# Side-chain changes in a minibinder against DNA protection during starvation protein 1

The starting design was an 83-residue helical minibinder, modelled with its first and third helices against a largely acidic surface of DNA protection during starvation protein 1.

Target sequence: MSKTVEKLNLYLANLNVLYRKVQNYHWNIVGAGFFAVHEKLEEYYDAINEQIDDVAERILSIGGRPLGTLKDYLEITTIKEAENKEISIPEAVADVKKEFEAMLKLAKEVKEAADEENDYGTSALVDEYISTYEKNLWMLNAYLK

Starting binder sequence: RRLNLRIAAELEAQLFFARALISEIRDPRERRALTAEADDISDDVEFAAATGGDRRAWLALFARFRRLRRRVRRVRRRDRRRR

Binder residues Ile7, Arg55, Trp58, Leu59 and Phe62 gathered around target Tyr120. On helix 1, Leu3 rested against target Asn118 and Glu10 paired with target Arg58. On helix 3, arginines 55, 66, 69, 70 and 73 formed salt bridges with target carboxylates.

All structures here, and every gain, loss or neutral effect, were computed rather than measured. Each mutant was made from, and compared with, the best design so far, called the parent. Mutations always refer to the binder.

## Mutant 1: p.Glu10Asp

The predicted outcome of p.Glu10Asp was a gain in binding. Like glutamate, the shorter aspartate paired with target Arg58 while lying near the like-charged target Asp119. Some contacts elsewhere disappeared, including the salt bridge from binder Arg66 to target Asp54, so the contacts did not explain the gain. This mutant became the parent.

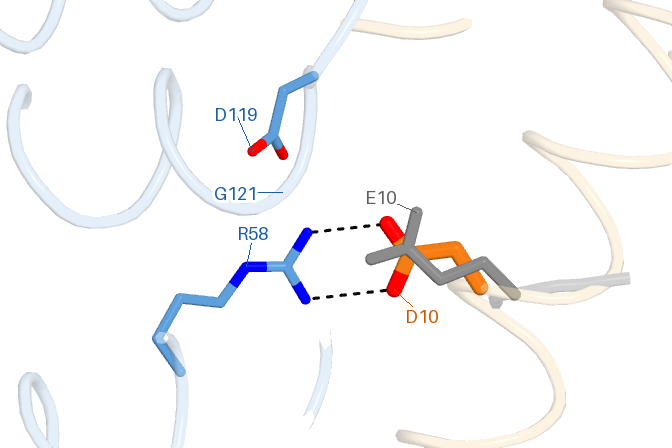
The p.Glu10Asp site with target Arg58, Asp119 and Gly121, showing the old side chain in gray, the new one in orange and target residues in blue. Each close-up shows one of several predicted models, with close polar atoms joined by dashes; a bond that most other predictions lack is treated as absent in the text.

## Mutant 2: p.Arg66Lys

The modelled interface after p.Arg66Lys was plausibly far less stable. Arginine had lain against target Ala124, Leu125 and Glu128, forming a salt bridge with the last. With lysine, the binder could not be placed reliably. Since the charge was conserved, arginine's broad, flat end may have mattered for packing. The parent was retained.

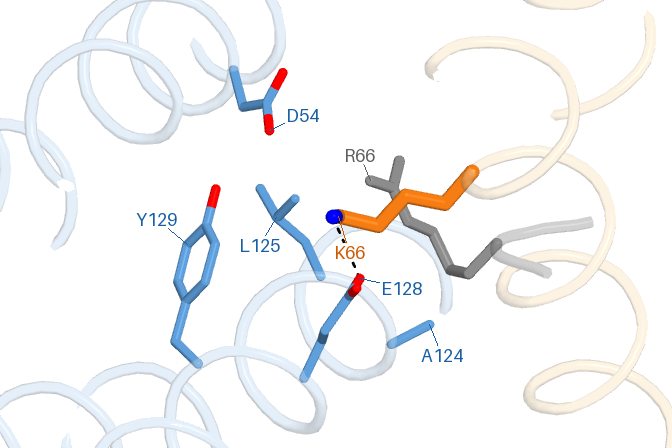
The p.Arg66Lys site with target Asp54, Ala124, Leu125 and Glu128.

## Mutant 3: p.Val45Ala, p.Arg55Lys, p.Leu59Lys and p.Arg69Lys

Applied together, p.Val45Ala, p.Arg55Lys, p.Leu59Lys and p.Arg69Lys were predicted to benefit binding. Position 45, on helix 2, made no lasting target contact with either residue. Lys55 preserved arginine's contacts with target Asp115 and Tyr120. Lys69 paired with target Asp54 and Glu57, whereas Arg69 had no consistent partner in this parent.

Leu59 had touched only target Tyr120. Lys59 also reached target Ser123 and Ala124, hydrogen-bonding to the serine, and paired with Asp127 despite the nearby positive Lys111. Lysine's hydrocarbon stem and charged tip can serve such a mixed surface, but no single mutation could be credited. All four were carried forward.

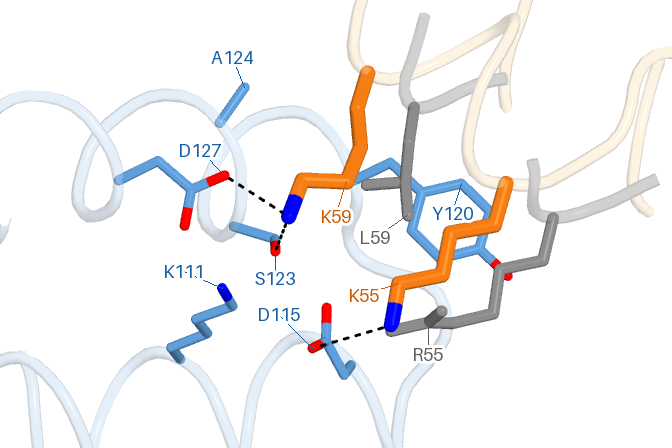
The p.Leu59Lys and p.Arg55Lys sites with target Lys111, Asp115, Tyr120, Ser123 and Asp127.

## Mutant 4: p.Arg70Tyr

The computed outcome of p.Arg70Tyr was no real change in binding. A hydrogen bond to target Glu128 replaced the salt bridge, suggesting that a neutral donor could serve here. Binder Arg73 meanwhile traded target Asp53 for Glu50. The parent kept Arg70.

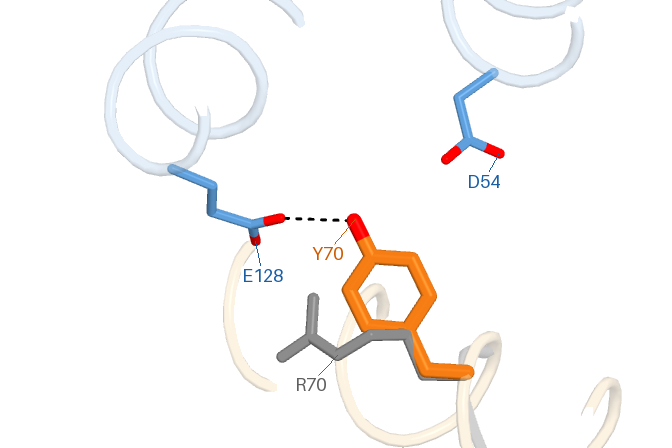
The p.Arg70Tyr site with target Asp54 and Glu128.

## Mutant 5: p.Arg66Trp

After p.Arg66Trp, the modelled interface was plausibly more stable. Arginine's salt bridges to target Asp54 and Glu128 were lost. Tryptophan instead nestled against target Arg58, Ala124 and Leu125 and hydrogen-bonded to the backbone of Gly121. Together with the lysine result, this suggested that a broad, flat side chain mattered more here than charge. This mutant became the parent.

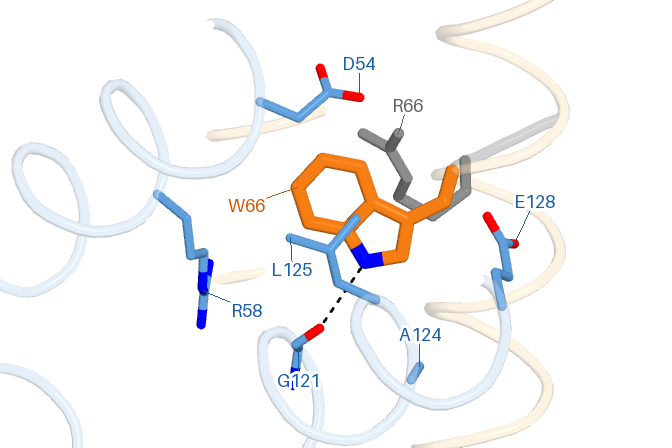
The p.Arg66Trp site with target Arg58, Gly121, Ala124 and Leu125.

## Mutant 6: p.Ala8Gly

In this binder, p.Ala8Gly was predicted to be neutral for binding. Neither residue at this helix 1 position engaged the target. Glycine generally weakens helices, but no penalty was apparent. The mutation was not kept.

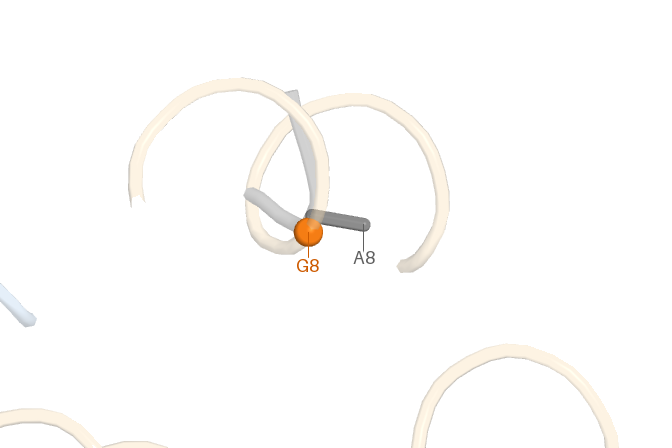
The p.Ala8Gly site, with no target residue near enough to draw.

## Mutant 7: p.Ala63Lys

The expected outcome of p.Ala63Lys was essentially unchanged binding. Alanine and lysine alike only grazed target Ala124 and Glu128. The added charge on helix 3 formed no salt bridge, so proximity to an acid was apparently not enough. Ala63 stayed.

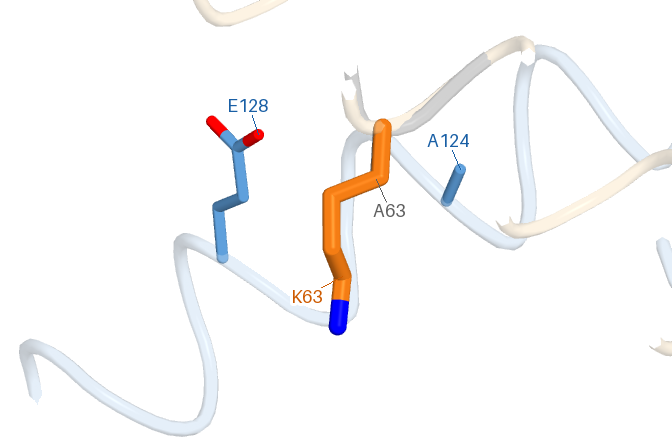
The p.Ala63Lys site with target Ala124 and Glu128.

## Mutant 8: p.Phe62Leu

The interface after p.Phe62Leu was predicted to be much less stable. Leucine still touched target Tyr120 and Gly121, but may have covered them less well than a flat ring, since glycine leaves the backbone exposed. Elsewhere, binder Gln14 lost the hydrogen bond it made to target Ser61 in the parent, and binder Arg67 paired with target Glu128. Phe62 was retained.

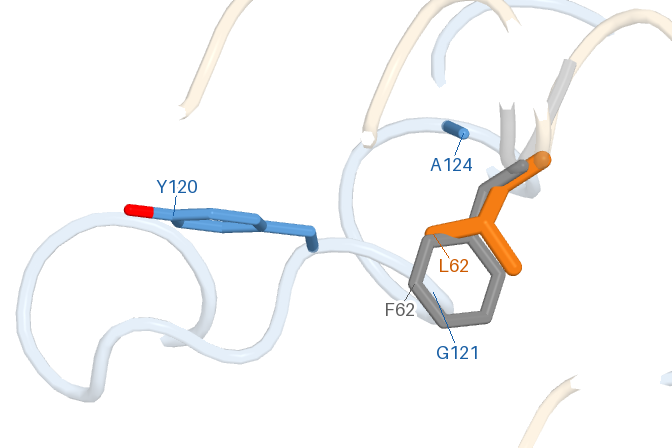
The p.Phe62Leu site with target Tyr120, Gly121 and Ala124.

## Mutant 9: p.Leu3Pro, p.Trp58Tyr, p.Phe62Trp and p.Arg70Val

Combined, p.Leu3Pro, p.Trp58Tyr, p.Phe62Trp and p.Arg70Val were predicted to be strongly detrimental to binding. Pro3 lost contact with target Asn118, and Val70 gave up the salt bridge to target Glu128. Tyr58 still met target Tyr120, as did Trp62, which also stayed against Gly121. Binder Gln14 again lost its hydrogen bond. Lost contacts or poorly fitting rings could have been responsible, but the effects could not be separated. None of the mutations was kept.

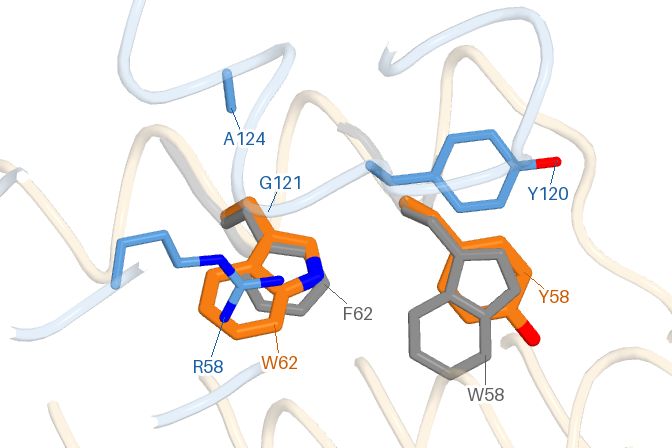
The p.Phe62Trp and p.Trp58Tyr sites with target Arg58, Tyr120, Gly121 and Ala124.

## Mutant 10: p.Arg73Met

For p.Arg73Met, the predicted outcome was no appreciable change in binding. Arginine had paired with target Glu50 and Asp54, whereas methionine held no lasting contact. Binder Lys69 also lost its link to Asp54. These salt bridges apparently contributed little, perhaps because water competes well for exposed charges. The parent was unchanged.

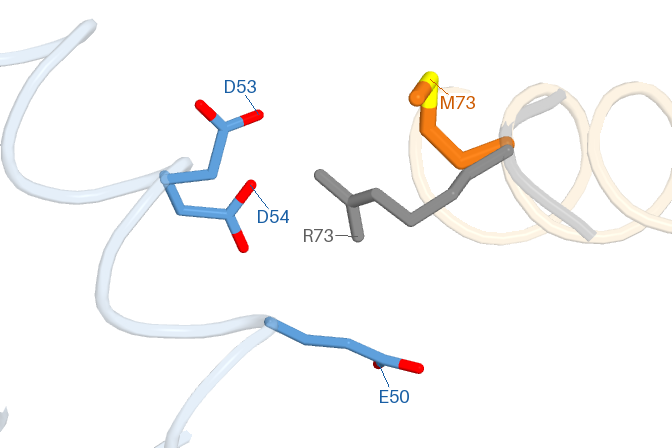
The p.Arg73Met site with target Glu50, Asp53 and Asp54.

## Mutant 11: p.Leu3Phe

With p.Leu3Phe, the computed interface was plausibly less stable. Phenylalanine kept leucine's contact with target Asn118 and additionally reached Tyr120. The contacts alone did not account for the loss, although a rigid ring may have fitted awkwardly beside the Asn118 loop. Leu3 stayed.

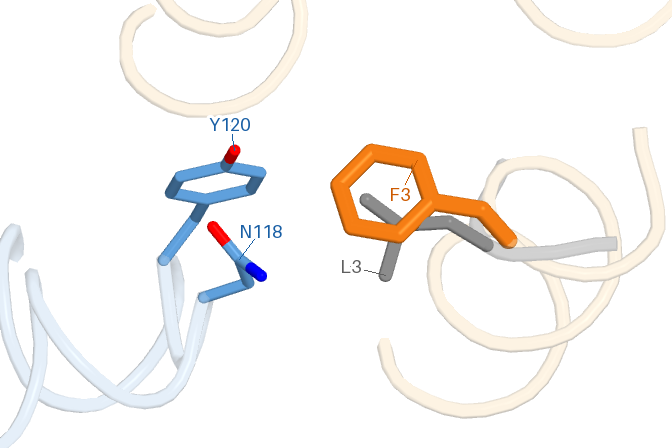
The p.Leu3Phe site with target Asn118 and Tyr120.

## Mutant 12: p.Leu3Trp

Applied to the same parent, p.Leu3Trp was predicted to be detrimental to binding. Tryptophan lost the contact with target Asn118 and found no replacement. Both aromatic substitutions thus suggested that leucine's smaller size suited this site. The mutation was discarded.

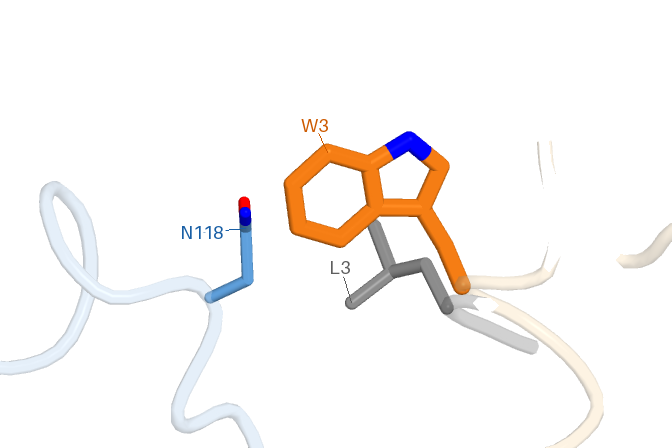
The p.Leu3Trp site with target Asn118.

## Mutant 13: p.Arg73Lys

The modelled outcome of p.Arg73Lys was binding much like the parent's. Lysine kept the salt bridge to target Asp54 and exchanged Glu50 for Asp53. As with methionine, the position appeared tolerant. Arg73 remained.

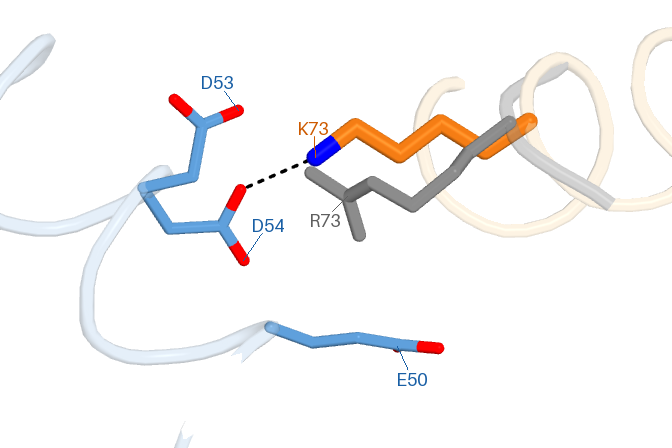
The p.Arg73Lys site with target Glu50, Asp53 and Asp54.

## Mutant 14: p.Asp10Asn

The interface after p.Asp10Asn was expected to be less stable. The salt bridge to target Arg58 became a hydrogen bond, and asparagine also bonded to the backbone of target Ser61, while binder Gln14 lost its bond to that serine. Because the two side chains are similar in shape, the charge pairing probably outweighed any repulsion from target Asp119. Asp10 was retained.

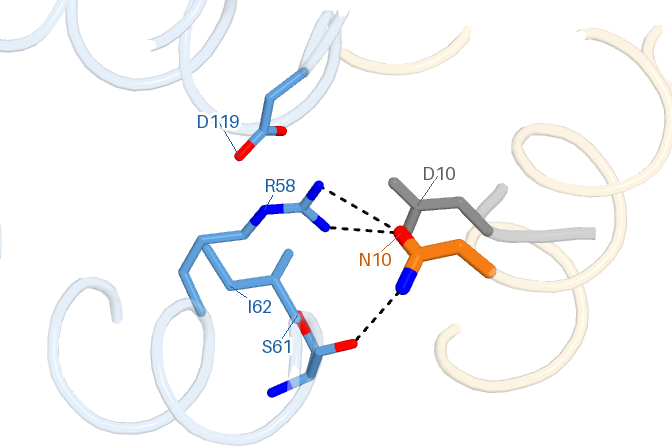
The p.Asp10Asn site with target Arg58, Ser61 and Asp119.

## Mutant 15: p.Lys59Arg

In this parent, p.Lys59Arg was predicted to impair binding. Arginine still touched target Tyr120 and hydrogen-bonded to Ser123, but paired with Asp115 instead of Asp127. Binder Lys55 lost its own bridge to Asp115, suggesting that the neighbours competed for one partner. Lys59 stayed.

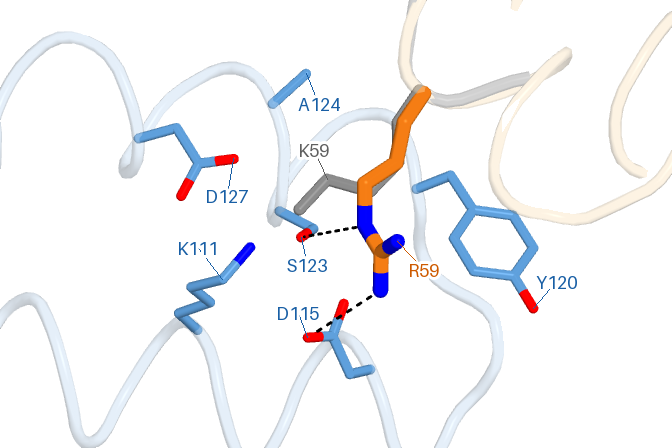
The p.Lys59Arg site with target Asp115, Tyr120, Ser123 and Asp127.

## Mutant 16: p.Asp10Val, p.Lys69Arg, p.Arg70Tyr and p.Arg77Pro

The predicted outcome of p.Asp10Val, p.Lys69Arg, p.Arg70Tyr and p.Arg77Pro together was a large loss of binding. Val10 touched target Ser61 but could not pair with Arg58. Arg69 kept target Glu57 and swapped Asp54 for Asp53. Tyr70 and Pro77 no longer engaged target Glu128 and Glu50, respectively, and proline may also have disturbed helix 3. The contacts of binder Leu3 with target Asn118 and binder Lys55 with target Asp115 disappeared too. Losing the charge at position 10 plausibly contributed, as in mutant 14, but no cause was isolated. The parent was retained.

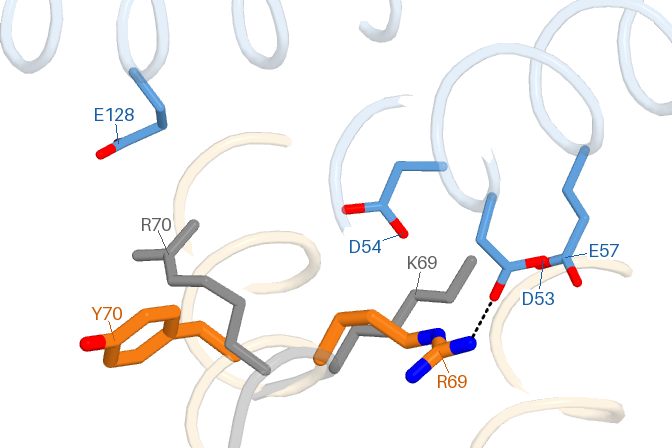
The p.Lys69Arg and p.Arg70Tyr sites with target Asp53, Asp54, Glu57 and Glu128.

## Mutant 17: p.Lys55Leu

After p.Lys55Leu, the modelled interface was plausibly less stable. Leucine preserved the packing against target Tyr120 but could not form the salt bridge to target Asp115, which suggested that the charged tip was useful. The mutation was not kept.

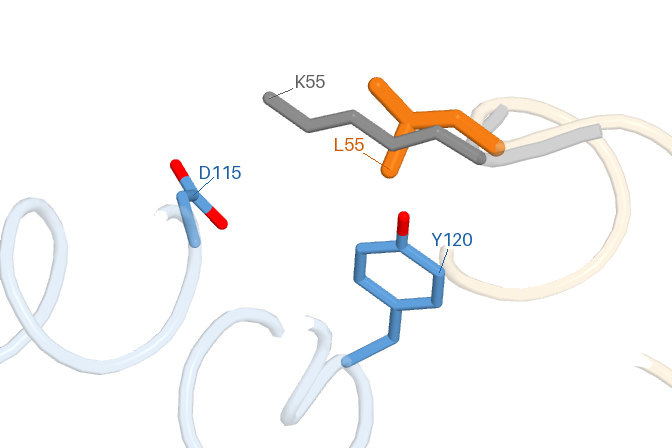
The p.Lys55Leu site with target Asp115 and Tyr120.

## What the predictions favor against this target

The best design was mutant 5, which carried p.Glu10Asp, p.Val45Ala, p.Arg55Lys, p.Leu59Lys, p.Arg66Trp and p.Arg69Lys. Its interface was modelled with confidence, and it was predicted to bind far better than the starting design.

Final binder sequence: RRLNLRIAADLEAQLFFARALISEIRDPRERRALTAEADDISDDAEFAAATGGDKRAWKALFARFWRLKRRVRRVRRRDRRRR

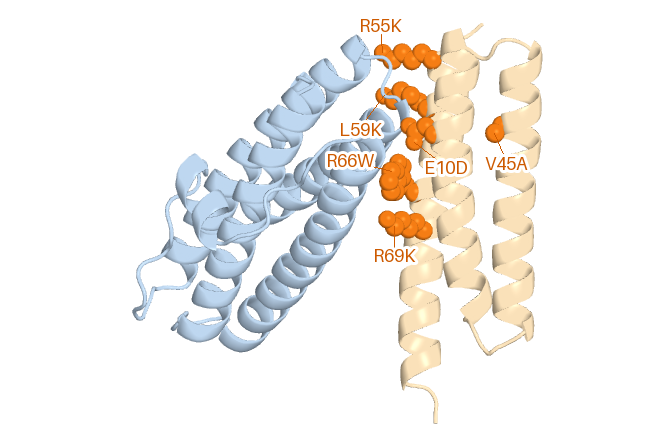
The whole final complex, with the target in pale blue, the binder in pale orange and side chains that differ from the start as orange spheres.

The predictions favored close packing over target Tyr120, Gly121, Ala124 and Leu125, with phenylalanine at binder position 62 and tryptophan at 66. Binder Ile7 and Trp58 also lay against Tyr120, although neither was varied alone. Around this patch, the preferred binder residues were aspartate at 10 for target Arg58, lysine at 55 for target Asp115, lysine at 59 for target Ser123 and Asp127, and leucine at 3 for target Asn118.

Binder positions 8, 63, 70 and 73 tolerated the single substitutions tried, so extra salt bridges were no guarantee of better predicted binding. The changes to avoid were aromatic residues at 3, loss of charge at 10 or 55, arginine at 59, leucine at 62 and lysine at 66.